# Substitutions in a minibinder against a DUF2249 protein

A histidine stands near the start of a short helix in the target, a DUF2249 domain-containing protein from Mycobacteriales, where its ring offers both a flat surface and a hydrogen-bonding partner. A 65-residue minibinder is modelled with its second helix lying across this site. All structures and outcomes here come from computed predictions, not from measured affinities.

Target sequence: MAANELDIRQLRKPDKHPRIFAKYAALQVGESFVLVNNHDPKHLHGEFEADYPGGYDWEYLDKGPTVWRIRIGKLSDTPPPVRRGLELPLKPVESSARQEV

Starting binder sequence: GPPSPEYLRRILRRILLRIMRRILRRLIRRRGGMSPEEIEYERDDMEDIMDNEIEIFLKWYLKNQ

Here is the predicted structure of the unmutated complex.
């Protein structure tokens, strides 16, 4: 059943980011949704790591090349941190989202 | 022999970033009034799309040598 999917391929670009984070905010701890996209959203992944370190789960269900499906889960009920515009951006590294193994 | 996939990825990324920056400048000029958050998201998402297209091309190129 695909009931908890968010398919952003059909959304206008300004609508994508708010819809993703609204979907995540509505999750209970232990729940997840599946993001459906037409590319690997690497910067979005970095944003989750910056906002919810150790509190989210990220699992690729499909890895393209044309359809990407990522399960995004809520592991803790941590409020998002205040955006820190002066800190160095997270570099895209394979293990950064898994620092709490 | 043919150039390595890592070398091709690097060159393609450089070229496409130049094109992407030109496209984004036109978008900002035409639309006007885009928030900084919208600009940042569009730039970041365009980079991810570009990386996806590069990987599709490299996969095809390596298969068709």
């Amino acid at each position: 059943m695909a009931a908890n999917e968010l398919d952003i391929r059909q959304l206008r670009k300004p609508d994508k980011h708010p819809r993703i984070f609204a979907k995540y905010a509505a999750l209970q701890v232990g729940e997840s949704f599946v993001l459906v996209n037409n590319h690997d959203p690497k910067h979005l992944h970095g944003e989750f790591e910056a906002d919810y370190p150790g509190g989210y789960d990220w699992e690729y269900l499909d890895k393209g090349p044309t359809v990407w499906r990522i399960r995004i889960g809520k592991l803790s009920d941590t409020p998002p941190p205040v955006r820190r515009g002066l800190e160095l951006p997270l570099k895209p590294v394979e293990s950064s989202a898994r620092q709490e193994v | 022999g043919p150039p390595s996939p890592e070398y091709l990825r690097r060159i393609l990324r450089r070229i496409l970033l130049r094109i992407m920056r030109r496209i984004l400048r036109r978008l900002i000029r035409r639309r006007g009034g885009m928030s900084p958050e919208e600009i940042e998201y569009e730039r970041d998402d365009m980079e991810d799309i570009m990386d996806n297209e590069i990987e599709i091309f490299l996969k095809w190129y390596l298969k068709n040598q």

Each variant is built from and compared with the parent sequence, meaning the best design up to that point.

## The second helix at target Lys42 and His43

Following D44L, predicted affinity for the target increases. Both the old aspartate and the new leucine lie against target His43 and hydrogen-bond to it through the binder backbone. The contacts do not explain the gain, though leucine may suit the ring's surface better. D44L is carried forward.

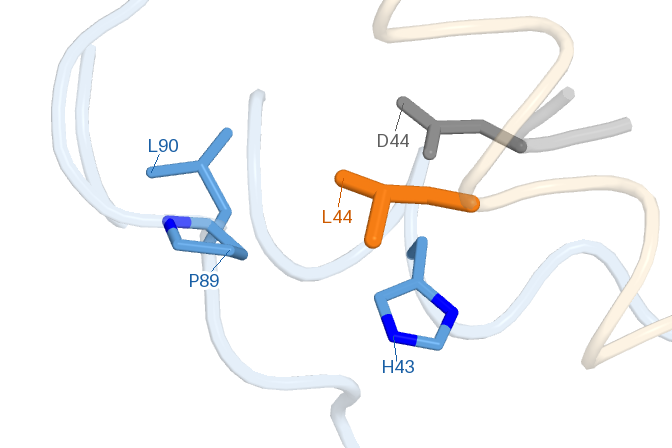
D44L beside target His43, Pro89 and Leu90, with the old side chain gray, the new one orange and target residues blue. Throughout, dashed lines are the polar contacts of just the one model drawn; the description keeps to bonds found in a majority of the models.

The main point about R43M is that it weakens the predicted interaction. Binder Arg43 only grazes target Pro89, and methionine finds no lasting contact. The binder nevertheless shifts, parting its Met34, Glu38 and Tyr41 from target Pro14, Pro18 and Lys16, respectively. Arginine, which stays, may support the pose indirectly.

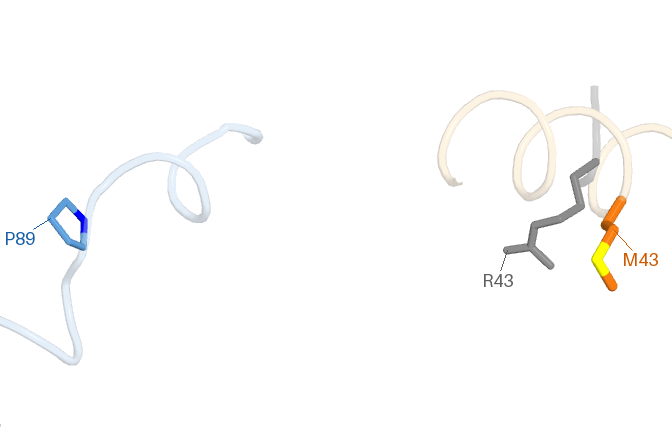
R43M beside target Pro89.

D48N is likely, relative to the parent sequence, to be highly detrimental to binding. Binder Asp48 nestles against target Pro41, Lys42 and His43, hydrogen-bonding to the backbone of the latter two and to the His43 ring. With asparagine, the binder cannot be placed reliably. Backbone amides at the start of a helix favor a negative partner, which may explain why a neutral residue of similar shape falls short.

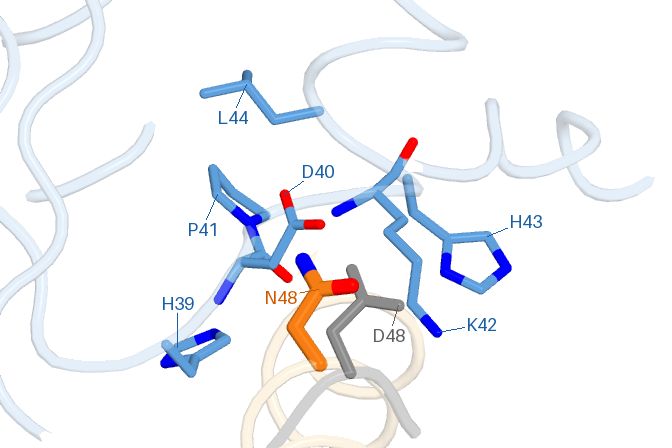
D48N, overlaid on the parent pose, with target His39 through Leu44.

Owing to D51N, the modelled complex weakens sharply. Binder Asp51 rests against target Lys42 in a salt bridge, which asparagine cannot form, and the variant has no dependable binding geometry. Charge appears to matter here too, and both aspartates remain.

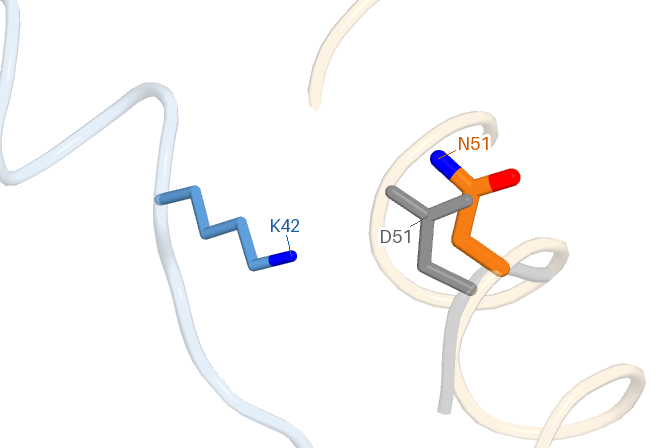
D51N beside target Lys42.

Following E40I+D48R+I49V, computed affinity falls steeply. In the parent sequence, Glu40 brushes target Pro89, Asp48 engages the start of the target helix, and Ile49 leans on target His39. The variant's placement is uncertain. Reversing the Asp48 charge beside target Lys42 is a plausible cause given D48N, but these substitutions are not separated.

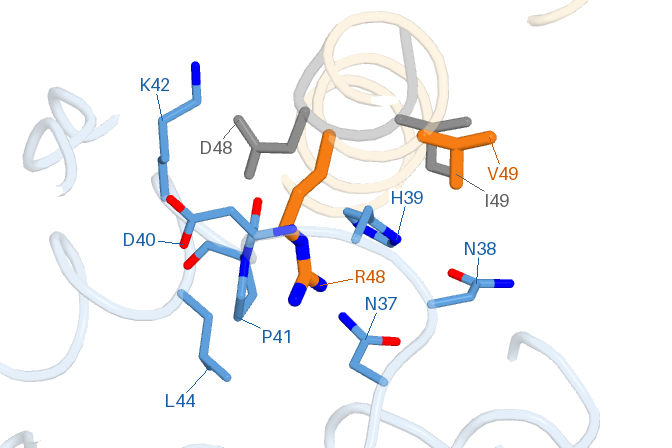
D48R+I49V, overlaid on the parent pose, with target residues including His39, Pro41 and Lys42.

## From target Lys13 across to His39 and His43

The notable effect of E42N is that it strengthens the predicted interaction. Binder Glu42 forms a salt bridge with target Lys13. Asparagine stays against that lysine but hydrogen-bonds to its backbone, which may locate the helix more precisely than pairing two flexible side chains. E42N joins the parent sequence.

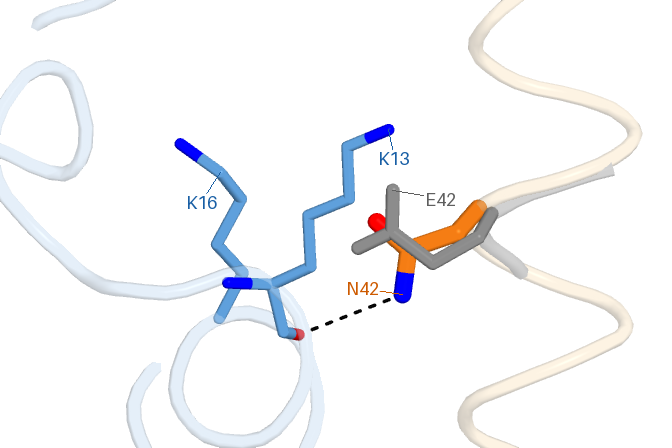
E42N beside target Lys13 and Lys16.

L44R+D51L is expected to be detrimental to binding. Binder Leu44 by now touches target Leu90 as well as His43; arginine still meets His43 but loses Leu90 and the backbone hydrogen bond. Binder Leu51 gives up the salt bridge and scarcely reaches target Lys42. The binder moves, drawing its Glu47 and Asp48 away from the target His43 ring. Either substitution could contribute, and neither is kept.

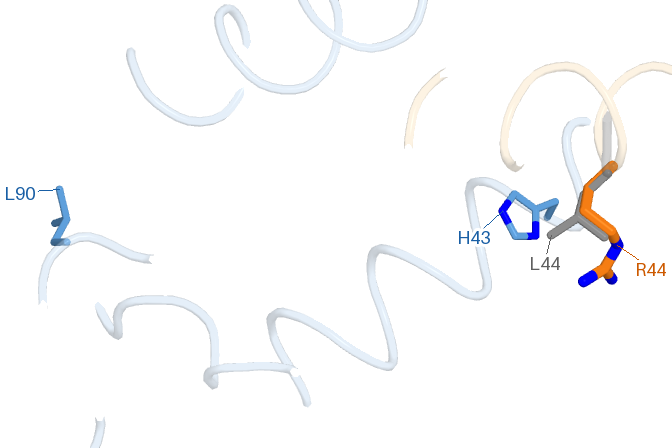
L44R beside target His43 and Leu90.

With L17R+L27M, the modelled complex strengthens. Neither original leucine, both in the first helix, holds a steady target contact. Binder Met27 now reaches target Lys13, as does binder Met46, while binder Glu47 eases off target His43. Binder Arg17 stays clear of the interface. Methionine may cover the lysine's hydrocarbon stem, although its effect is not isolated. Both substitutions are retained.

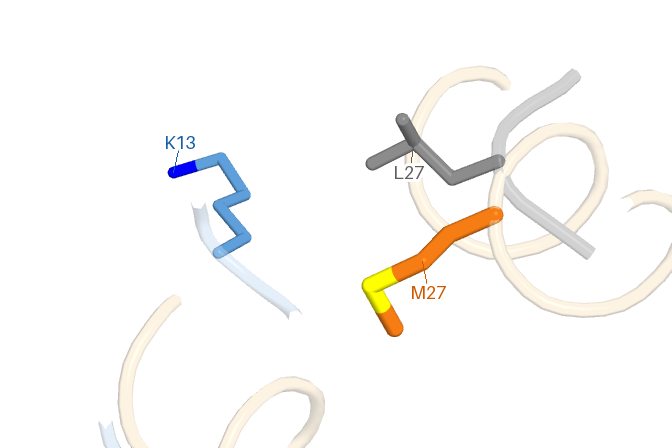
L27M beside target Lys13, with the old binder overlaid on the new pose.

After I49D, predicted affinity decreases, so isoleucine stays. Either side chain contacts target His39. Binder Asn52 gains hydrogen bonds to target Trp68 and the Pro65 backbone, but binder Met34 leaves target Pro14, and binder Glu38 leaves target His17 and Pro18. Binder Arg31 also approaches the like-charged target Arg12. A nonpolar residue at position 49 seems to seat the helix better.

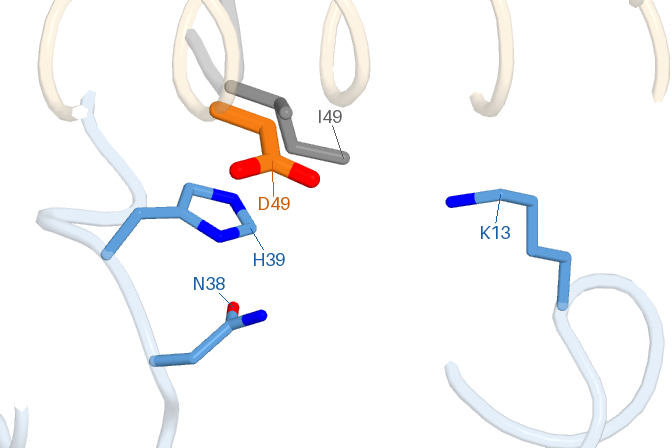
I49D beside target Lys13, Asn38 and His39.

## The binder loop and the helix that follows it

The combination M34L+P36A+E37A strengthens the predicted interaction. In the binder loop, Leu34 takes over methionine's contact with target Pro14. At the start of the second helix, position 36 remains uninvolved, and Ala37 skims target His17 without glutamate's faint contacts to target Arg83 and Gly85. Binder Asp51 also settles against target Lys42. These modest changes single out no cause, and all three substitutions go forward.

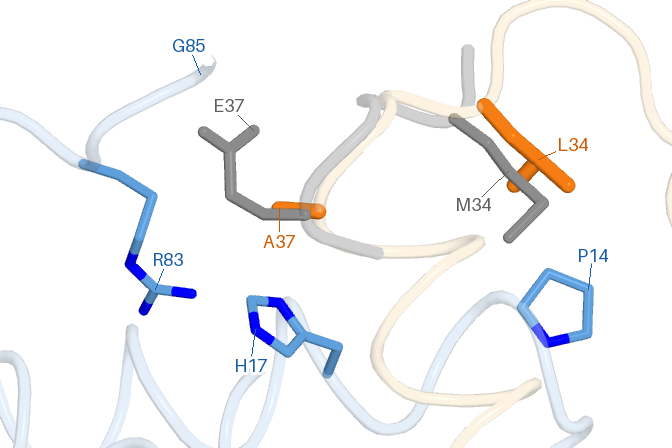
M34L+E37A with target Pro14, His17, Arg83 and Gly85.

P5V+R17M+L44Y is likely to be very harmful to binding. Positions 5 and 17, in the first helix, have no stable target contact before or after. Binder Tyr44 touches target His43 but lacks leucine's backbone hydrogen bond and its contact with target Leu90. Binder Met27 separates from target Lys13 and Pro14, and the salt bridge from binder Arg31 to target Asp15 breaks. Tyrosine may be too bulky, though the other substitutions could also matter.

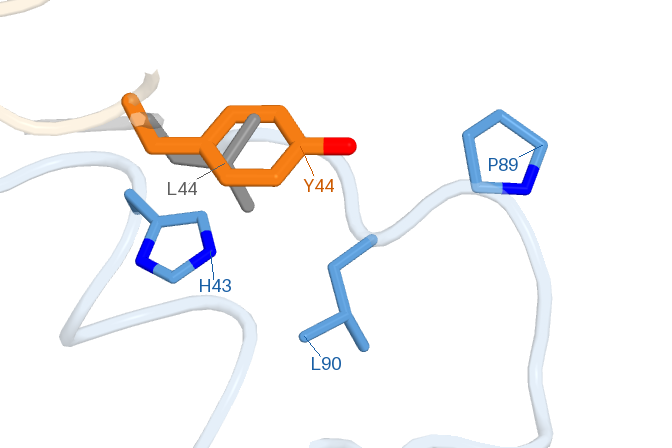
L44Y beside target His43, Pro89 and Leu90.

Owing to N42E+L44A, the computed complex weakens greatly. Binder Glu42 and Ala44 still touch target Lys13 and His43, respectively, but lose the hydrogen bonds to them, and alanine misses target Leu90. The pose changes, taking binder Met27 and Leu34 off target Pro14 and binder Arg31 out of its salt bridge. Undoing the favorable E42N probably contributes, while alanine's share is unknown. The parent sequence stands.

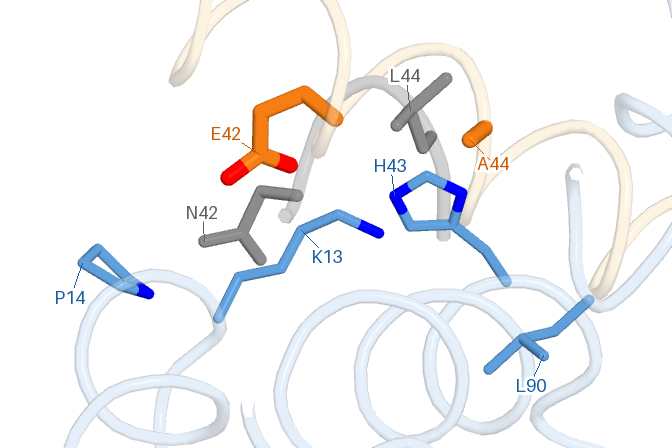
N42E+L44A with target Lys13, Pro14, His43 and Leu90.

Following R31L, expected affinity drops markedly. From the loop, binder Arg31 lies along target Pro14 and pairs with target Asp15, whereas leucine holds neither. Binder Met27 and Met46 also lose their contacts in the patch around target Lys13. The length and charge of arginine, which is retained, appear to secure this whole edge.

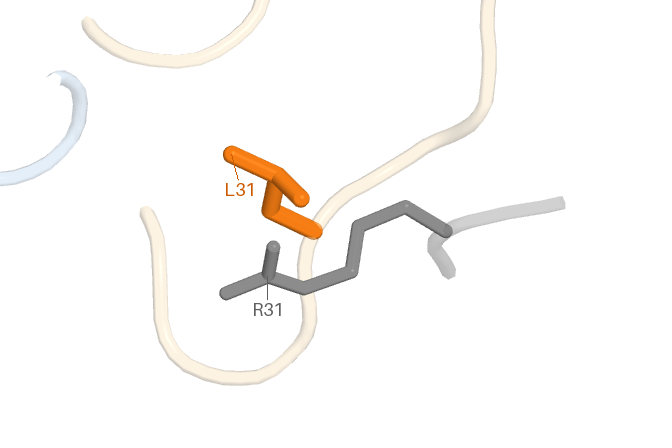
R31L, with the old binder overlaid on the new pose.

## The margins of the interface

The finding for E47Q is that it leaves the predicted interaction about the same. Glutamate and glutamine alike only brush target His43 from the second helix, suggesting that this charge matters little. Binder Asp51 sits less snugly against target Lys42, at no evident cost. The parent sequence keeps Glu47.

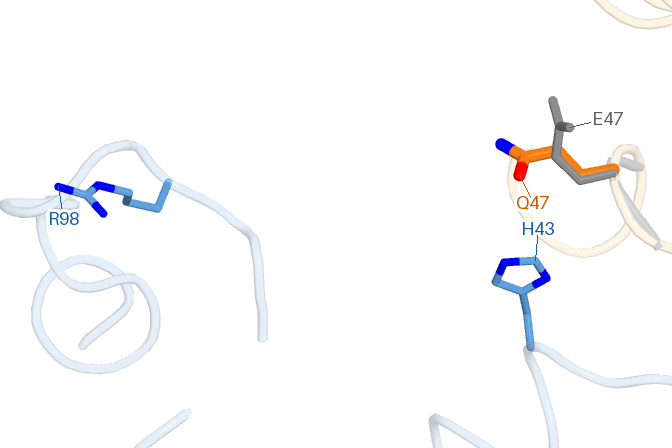
E47Q beside target His43 and Arg98.

L34F is predicted to be detrimental to binding and is not adopted. Both side chains reach from the loop to target Pro14, so the contacts leave the loss unexplained. A rigid aromatic ring may fit the proline less well here.

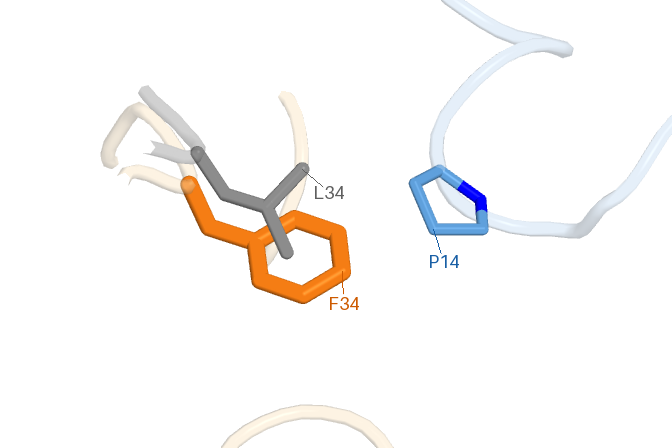
L34F beside target Pro14.

With I23F+L44M, the modelled complex becomes far weaker. Binder Ile23, in the first helix, rests on target Lys13, a contact that phenylalanine lacks. Binder Met44 touches target His43 but loses the backbone hydrogen bond and target Leu90. Binder Met27, Arg31 and Tyr41 also release target Pro14, Asp15 and Ile20, respectively. Shape seems to matter beyond hydrophobicity, but neither substitution is tested alone, and neither is kept.

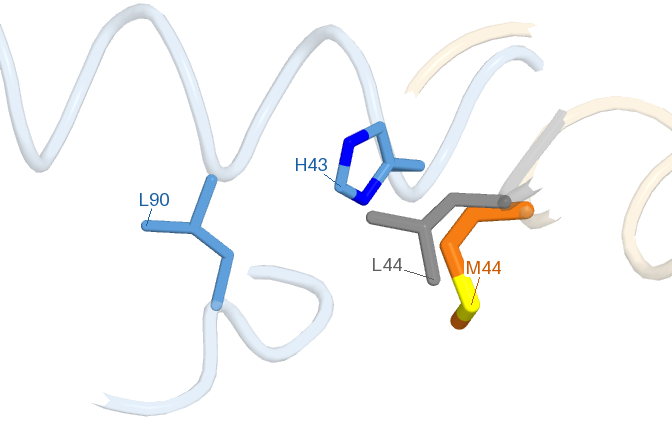
L44M beside target His43 and Leu90.

Following N52S, predicted affinity is roughly maintained. Binder Asn52 hydrogen-bonds to the backbone of target Asn38 and lies against target His39, while the shorter serine hardly reaches either. Binder Asp51 also loosens against target Lys42. The asparagine's contacts seem dispensable, and the parent sequence is unchanged.

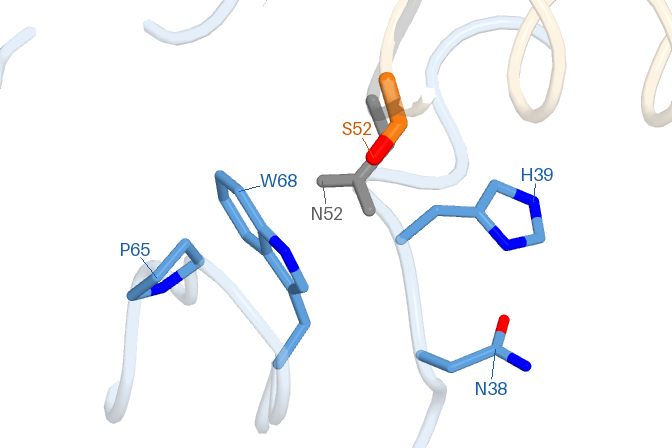
N52S with target Asn38, His39, Pro65 and Trp68.

## The whole interface

The best design carries L17R+L27M+M34L+P36A+E37A+E42N+D44L. It is predicted to bind far better than the starting sequence, and its interface is modelled with confidence.

Final binder sequence: GPPSPEYLRRILRRILRRIMRRILRRMIRRRGGLSAAEIEYNRLDMEDIMDNEIEIFLKWYLKNQ

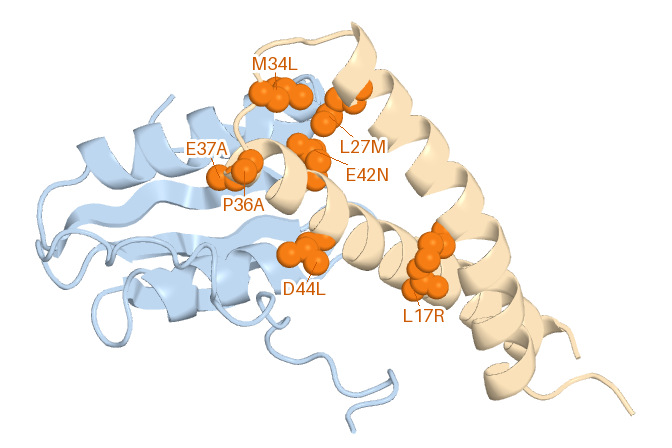
The final complex, with the target pale blue, the binder pale orange and side chains that differ from the start as orange spheres.

The predictions favor an acidic anchor on the binder's second helix: Asp48 against the backbone of target Lys42 and His43, and Asp51 paired with the Lys42 side chain. Nearby, they favor leucine at binder position 44, spanning target His43 and Leu90, and nonpolar Ile49 against target His39.

Around target Lys13, Pro14 and Asp15, the preferred binder offers Asn42 for a hydrogen bond to the backbone, Arg31 for a salt bridge, and a nonpolar, nonaromatic surface from Ile23, Met27 and Leu34. Binder positions 47 and 52 tolerate the polar replacements tried.

The changes predicted to be worth avoiding in the binder are neutralizing Asp48 or Asp51, placing a carboxylate at 49, enlarging Leu34 to phenylalanine, and making Arg31 or Arg43 nonpolar, even though Arg43 hardly meets the target.